The target is ComE operon protein 2, or possibly one domain of it: MERIQWKEYFMAQSQLLALRSTCTRLSVGATIVKDNRIIAGGYNGSVSGEVHCIDAGCYVEDGHCIRTIHAEMNALLQCAKMGVSTEGAHIYVTHFPCIHCTKSLIQAGIKKIYYAEDYKNHPYAVELLAKNEIETEKIDFNPQHVAHYFEQM

The starting design is a 63-residue minibinder: GEEEEIREILREVKRRLEEADDPEIKEMASDFLSAVEDNFRRGRISRETFRRYLRAALELLEQ

This is the structural model for those sequences.
Amino acid sequence: MERIQWKEYFMAQSQLLALRSTCTRLSVGATIVKDNRIIAGGYNGSVSGEVHCIDAGCYVEDGHCIRTIHAEMNALLQCAKMGVSTEGAHIYVTHFPCIHCTKSLIQAGIKKIYYAEDYKNHPYAVELLAKNEIETEKIDFNPQHVAHYFEQM
Amino acid sequence: GEEEEIREILREVKRRLEEADDPEIKEMASDFLSAVEDNFRRGRISRETFRRYLRAALELLEQ
């Protein structure tokens, strides 16, 4: 049997976390990984049935962030609560992070960002990641491929 | 120096936290700040990690 590779494994974990999302527009999951260990995970929370930050309001240009708890920030919060450093860690997130989360991840010392889906990909966020030499990698994630591993157990 | 820089960042985080309008951002940032301060005070995270997390909180609270 073929062994699931680390990248697919960690992205699958983030996809599972996204299934817990309470957002009515977009389900996001994130997993922070250090030394091939998951040190935190998170999913985005929705607090209303209205138009949400994920789709329209993760712009920092207007100075407003609409009521959304981002998966990436929830994962960082877990690290802070456990007293674990994120310096040099990787993050696997289901969707490209908004500019707000991008800045926070940079400051937290995240070294590489894996993402499965493009999502607005704010030009300034892309620029900041390149400028700070933070690697990004889009993973072509296929949930049917993951399901196949379970069928062969 | 570094100690004074950290104090200035912490002061700014607290100021932005009090001015934050979004109650969920405010609650999350408050919990984050509490956790970070407590773990630093108890010696569980380094000064550099403390500074990085404080800066992450600033970005979360950017208006």

The target site combines nonpolar helical residues (M73, L76, L77, A80), a loop running from G83 to E87, and a polar stretch including K103, S104 and Q107. The binder meets it mainly with its second and third helices. All structures and binding effects here are predicted by computer, not measured in a laboratory. Every mutation is in the binder, and each variant is built on and compared with the incumbent, the best design so far.

D31E/I45L/Y53F raises predicted affinity and becomes the incumbent. Binder D31 only grazed target L77, whereas the longer glutamate packs against it and forms a salt bridge with target K81. Binder L45 keeps the contact with target G83, and F53 trades tyrosine's hydrogen bonds to the backbone of target V84 and T86 for packing on T86. The salt bridge plausibly helps, though no mutation is tested alone.

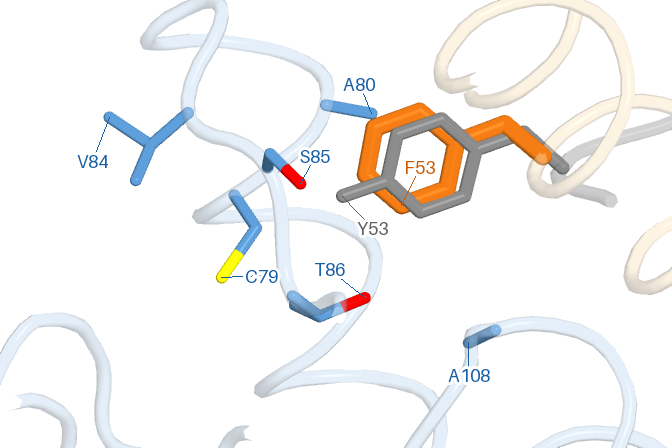
Y53F near target A80, V84 and T86, with the old side chain gray, the new one orange and target residues blue. Here and below, any dashes link polar atoms that lie close in one sampled model; the discussion ignores those that don't recur across predictions.

With A35P/R55Q, predicted affinity is far lower, and no reliable pose emerges. Binder A35 sat against target A80 and K81, and R55 against target Q107. Proline lacks the amide hydrogen that a helix needs, so it may distort the second helix.

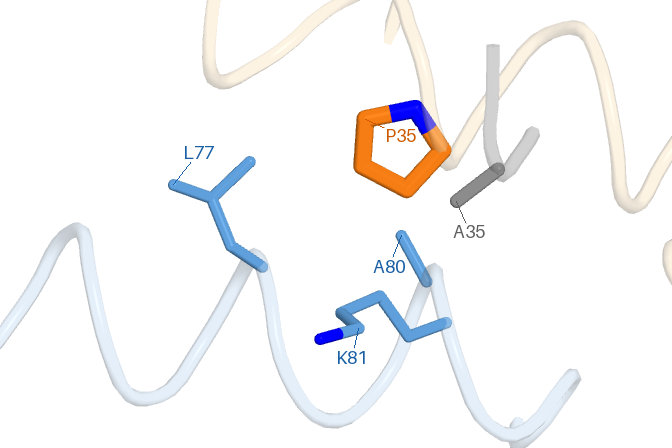
A35P beside target L77, A80 and K81.

D22F/E59Y also gives much lower predicted affinity, leaving the binder's placement uncertain. Binder D22 hardly reached target I66, while E59 lay against target K103. Both mutations replace an acid with a bulky ring, but these light contacts do not explain so large a loss.

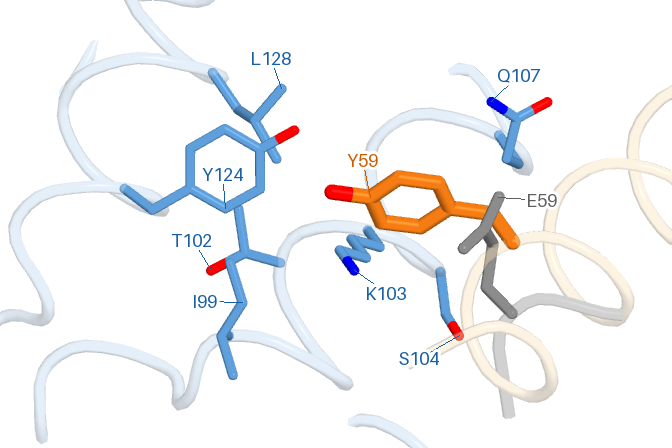
E59Y, overlaid on the earlier pose, near target K103, S104 and Q107.

Predicted affinity is higher for D22E/M28F, the new incumbent. Binder E22 has no lasting target contact. F28 covers target I69, M73 and L77, as methionine did, and its rigid ring may fill this nonpolar patch better. Elsewhere, binder E24 gains packing on target S46 and a hydrogen bond to the backbone of V47.

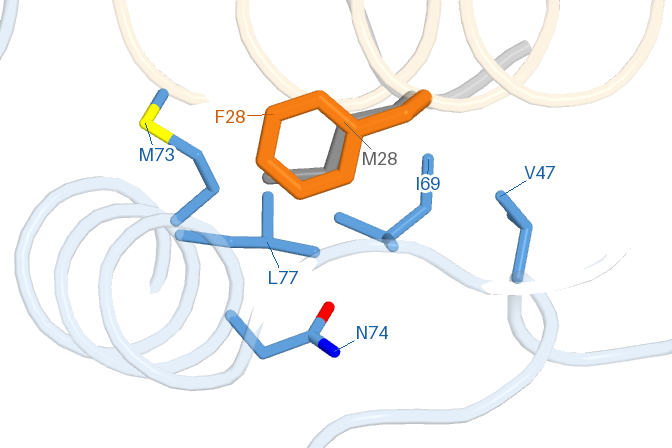
M28F among target I69, M73, N74 and L77.

F28H/E31K/E59K sends predicted affinity far lower, with no dependable pose. Histidine brings polarity to the nonpolar patch, and the new lysines replace acids that faced target K81 and K103. Repulsion between positive charges is a likely contributor.

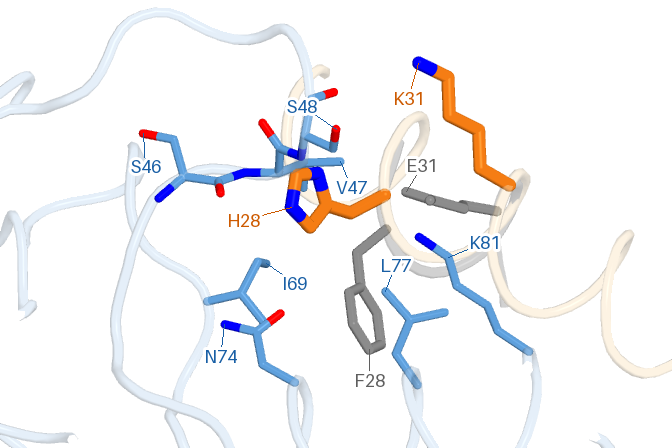
F28H/E31K, overlaid on the earlier pose, near target I69, L77 and K81.

For F53Y/E62Q, predicted affinity is lower. The restored tyrosine hydrogen-bonds to the backbone of target V84 in place of packing on T86, while Q62 gives up the salt bridge to target K103. Binder E24 also loses its hold on target S46 and V47. Evidently a new hydrogen bond need not offset losses elsewhere.

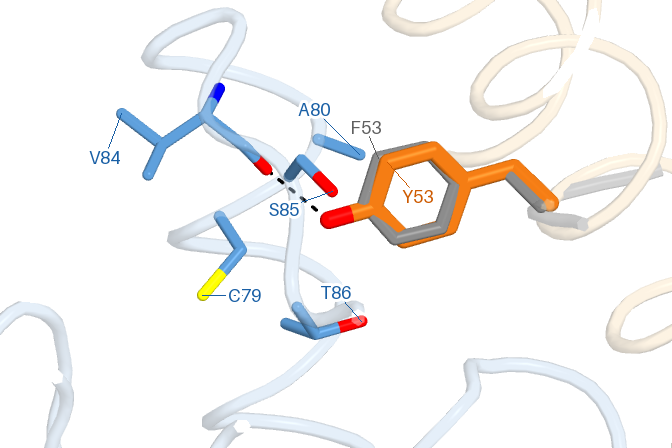
F53Y beside target V84, S85 and T86.

F32W/F53P has far lower predicted affinity, and the complex cannot be modelled with confidence. Binder F32 rested on target L76, L77 and A80, where tryptophan may be too large. Proline removes the ring that met target T86 and could kink the third helix.

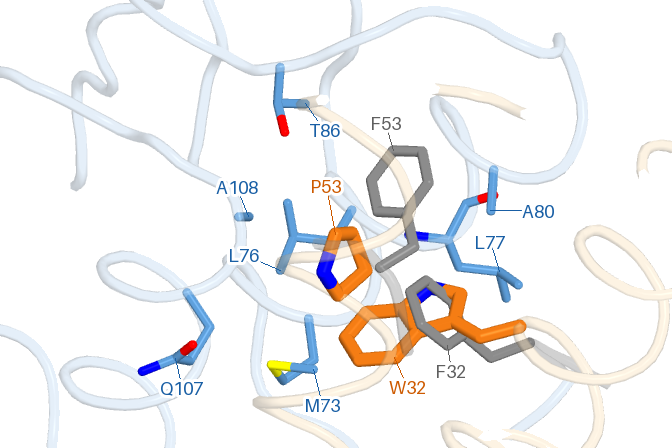
F32W/F53P, overlaid on the earlier pose, near target L76, L77, A80 and T86.

Predicted affinity drops sharply with T49S/L60D, and no clear binding position remains. Binder T49 packed on and hydrogen-bonded to target S85, and serine at least keeps a hydroxyl. Aspartate seems the harsher change, putting a charge where leucine touched the nonpolar target M73.

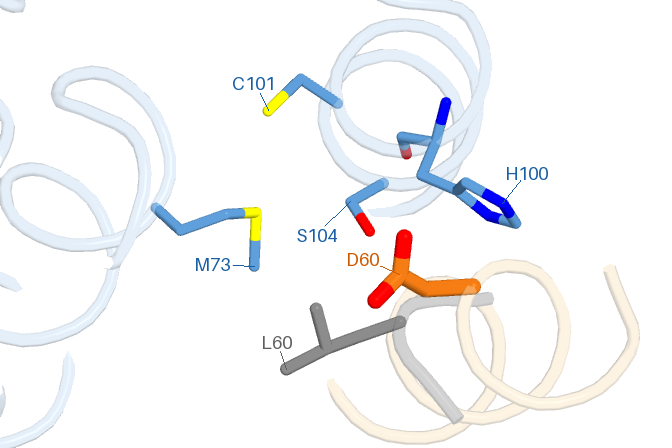
L60D, overlaid on the earlier pose, near target M73, H100 and S104.

E31D/F32I/R52S likewise lowers predicted affinity greatly and yields no trustworthy pose. It shortens the acid that reached target K81, removes the ring on target L76, L77 and A80, and drops the arginine paired with target E87. These costs cannot be separated here.

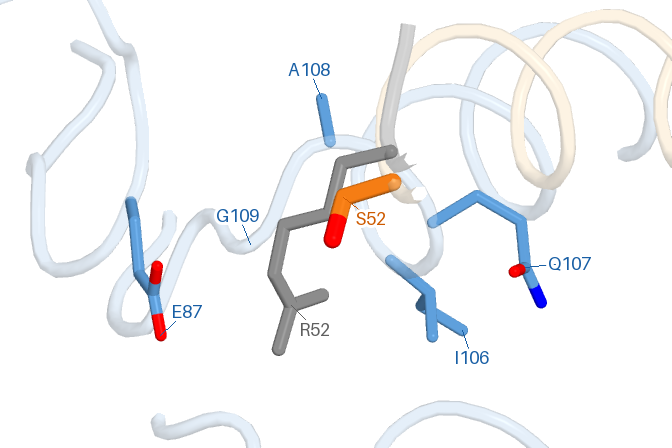
R52S, overlaid on the earlier pose, near target E87, Q107 and A108.

Under E31L/R52K/E62Q, predicted affinity is much lower, and the pose is again unresolved. Lysine keeps a positive charge for target E87, but L31 and Q62 cannot form salt bridges with target K81 and K103. Losing both acids may be what matters.

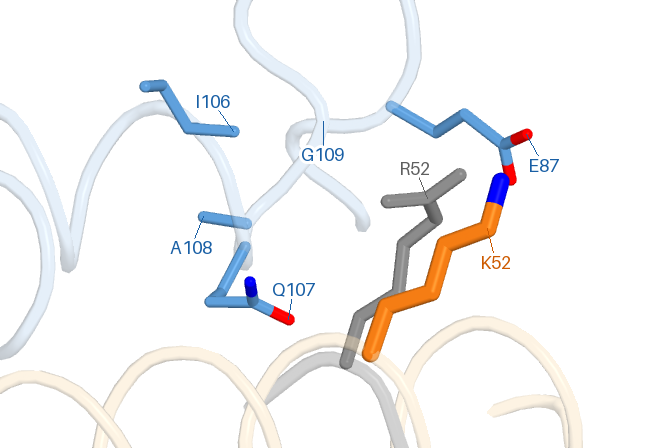
R52K, overlaid on the earlier pose, near target E87, Q107 and G109.

R44N/E48V/R52A leaves predicted affinity about the same, and the incumbent stays. Binder position 44 only brushes target G83 with either residue. A52 loses the salt bridge to target E87 and the hydrogen bond to the backbone of Q107, while V48 removes a negative charge near E87. These effects may cancel; either way, R52 appears dispensable in this combination.

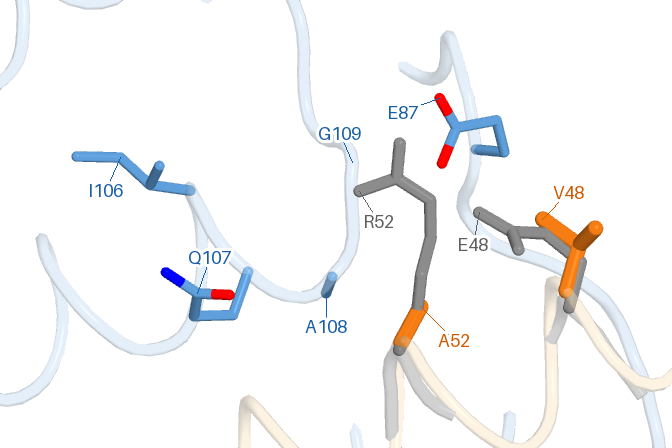
R52A/E48V near target E87, Q107 and A108.

E24D/A56D brings predicted affinity far lower, without a credible pose. Binder E24 touched target S46, V47, E50 and R67, which a shorter acid may struggle to reach. A56 sat against target S104, close enough for a backbone hydrogen bond, so aspartate there may be crowded and poorly solvated.

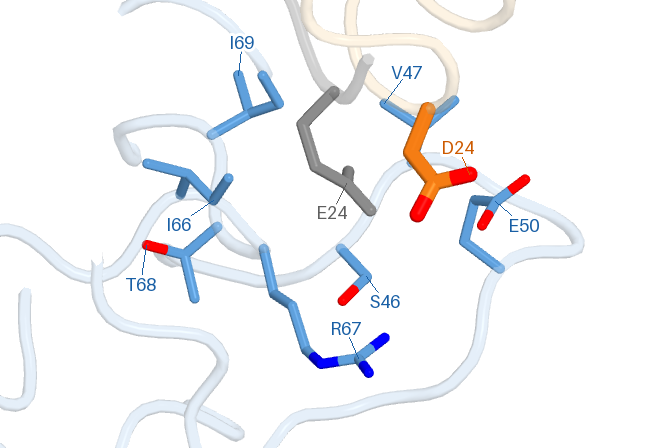
E24D, overlaid on the earlier pose, near target V47, E50 and R67.

Predicted affinity is far lower for E27M/L45W/E48V too, and the binding geometry is uncertain. Binder E27 touched target V47, and L45 lay on target G83. Since E48V was tolerated in another combination, suspicion falls on the methionine or on tryptophan's bulk against the target loop.

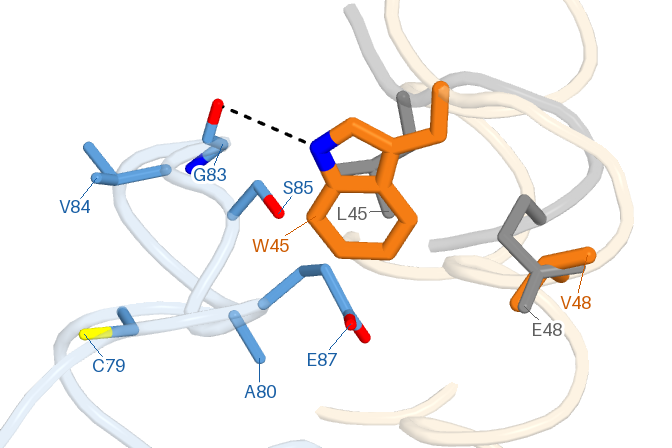
L45W/E48V near target G83, S85 and E87.

E24I/A56L/E59L produces much lower predicted affinity. All three new side chains find the target: I24 at R67 and I69, L56 at S104 and Q107, and L59 at K103 and S104. However, the hydrogen bonds from binder positions 24, 49 and 56 disappear, as does the packing of binder F32 on target L76. The larger residue at 56 may wedge the surfaces apart.

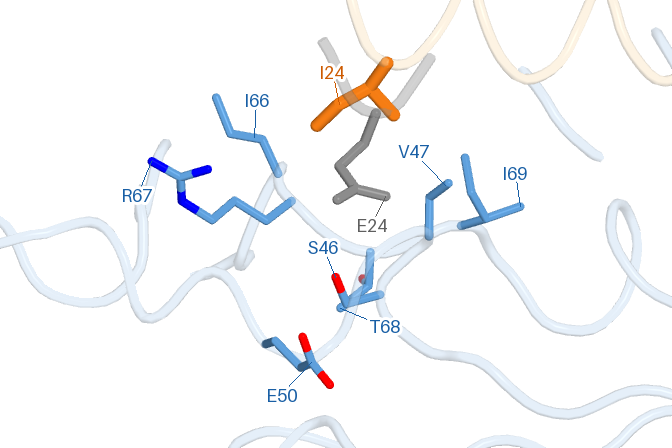
E24I near target V47, R67 and I69.

With E48R/L60F, predicted affinity is far higher, and this variant becomes the incumbent. Arginine turns a like-charge pairing with target E87 into a salt bridge. Binder F60 stays on target M73 and adds a backbone hydrogen bond to target S104. Binder F53 gains packing on target A80 and V84, although E24 lets go of target S46 and V47. Better charge matching and a snugger fit may both contribute.

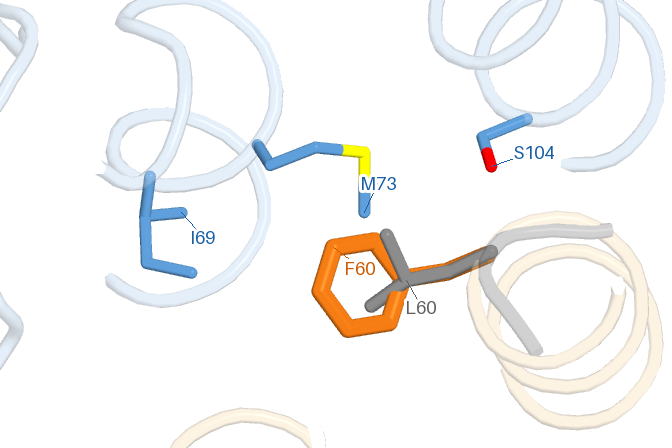
L60F beside target I69, M73 and S104.

F28N/R48H/A56H lowers predicted affinity steeply, leaving no convincing pose. Asparagine removes the ring from target I69, M73 and L77. Histidine, mostly uncharged, is a poor partner for target E87 at binder position 48, and at 56 it probably crowds target S104.

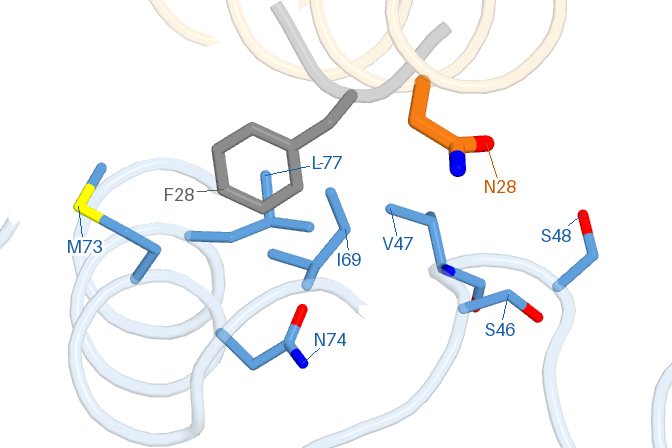
F28N, overlaid on the earlier pose, near target I69, M73 and L77.

Predicted affinity is essentially unchanged by F28W/E59V, so the incumbent stands. Binder W28 covers the nonpolar patch, reaches target V47 and hydrogen-bonds to the backbone of target M73. V59 packs on target K103, S104 and Q107, suggesting that an acid is optional there. Binder E31, however, stops packing on target L77 and K81, which may offset the gains.

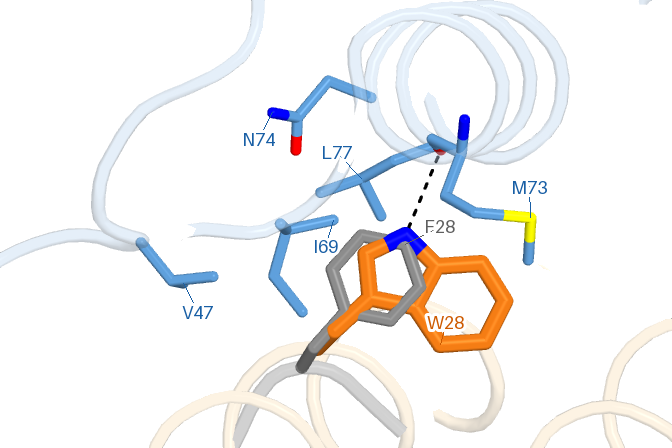
F28W among target V47, I69, M73 and L77.

The best design carries D22E/M28F/D31E/I45L/E48R/Y53F/L60F and has a confidently modelled interface, with far higher predicted affinity than the start: GEEEEIREILREVKRRLEEADEPEIKEFASEFLSAVEDNFRRGRLSRRTFRRFLRAALEFLEQ

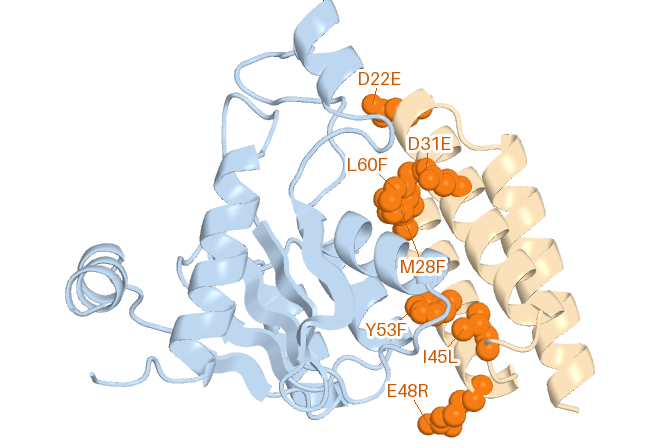
The final complex, with the target pale blue, the binder pale orange and side chains that differ from the start as orange spheres.

For this target, the predictions favor an aromatic core with matched charges around it. Binder positions 28, 32, 53 and 60 suit phenylalanine, covering the target surface from I69 and M73 through L77 and A80 to T86; tryptophan also appears tolerated at 28. Glutamate at binder position 31 pairs with target K81, and arginine at 48 pairs with target E87, assisted by the more replaceable R52. Binder N39 anchors to the backbone of target A80 and K81, while alanines at 35 and 56 allow the helices to sit close.

The predictions argue against helical prolines, polar residues at 28 or 60, bulk or charge at 56, and positive charges facing the target's lysines. Because mutations always came in groups, these preferences remain inferences.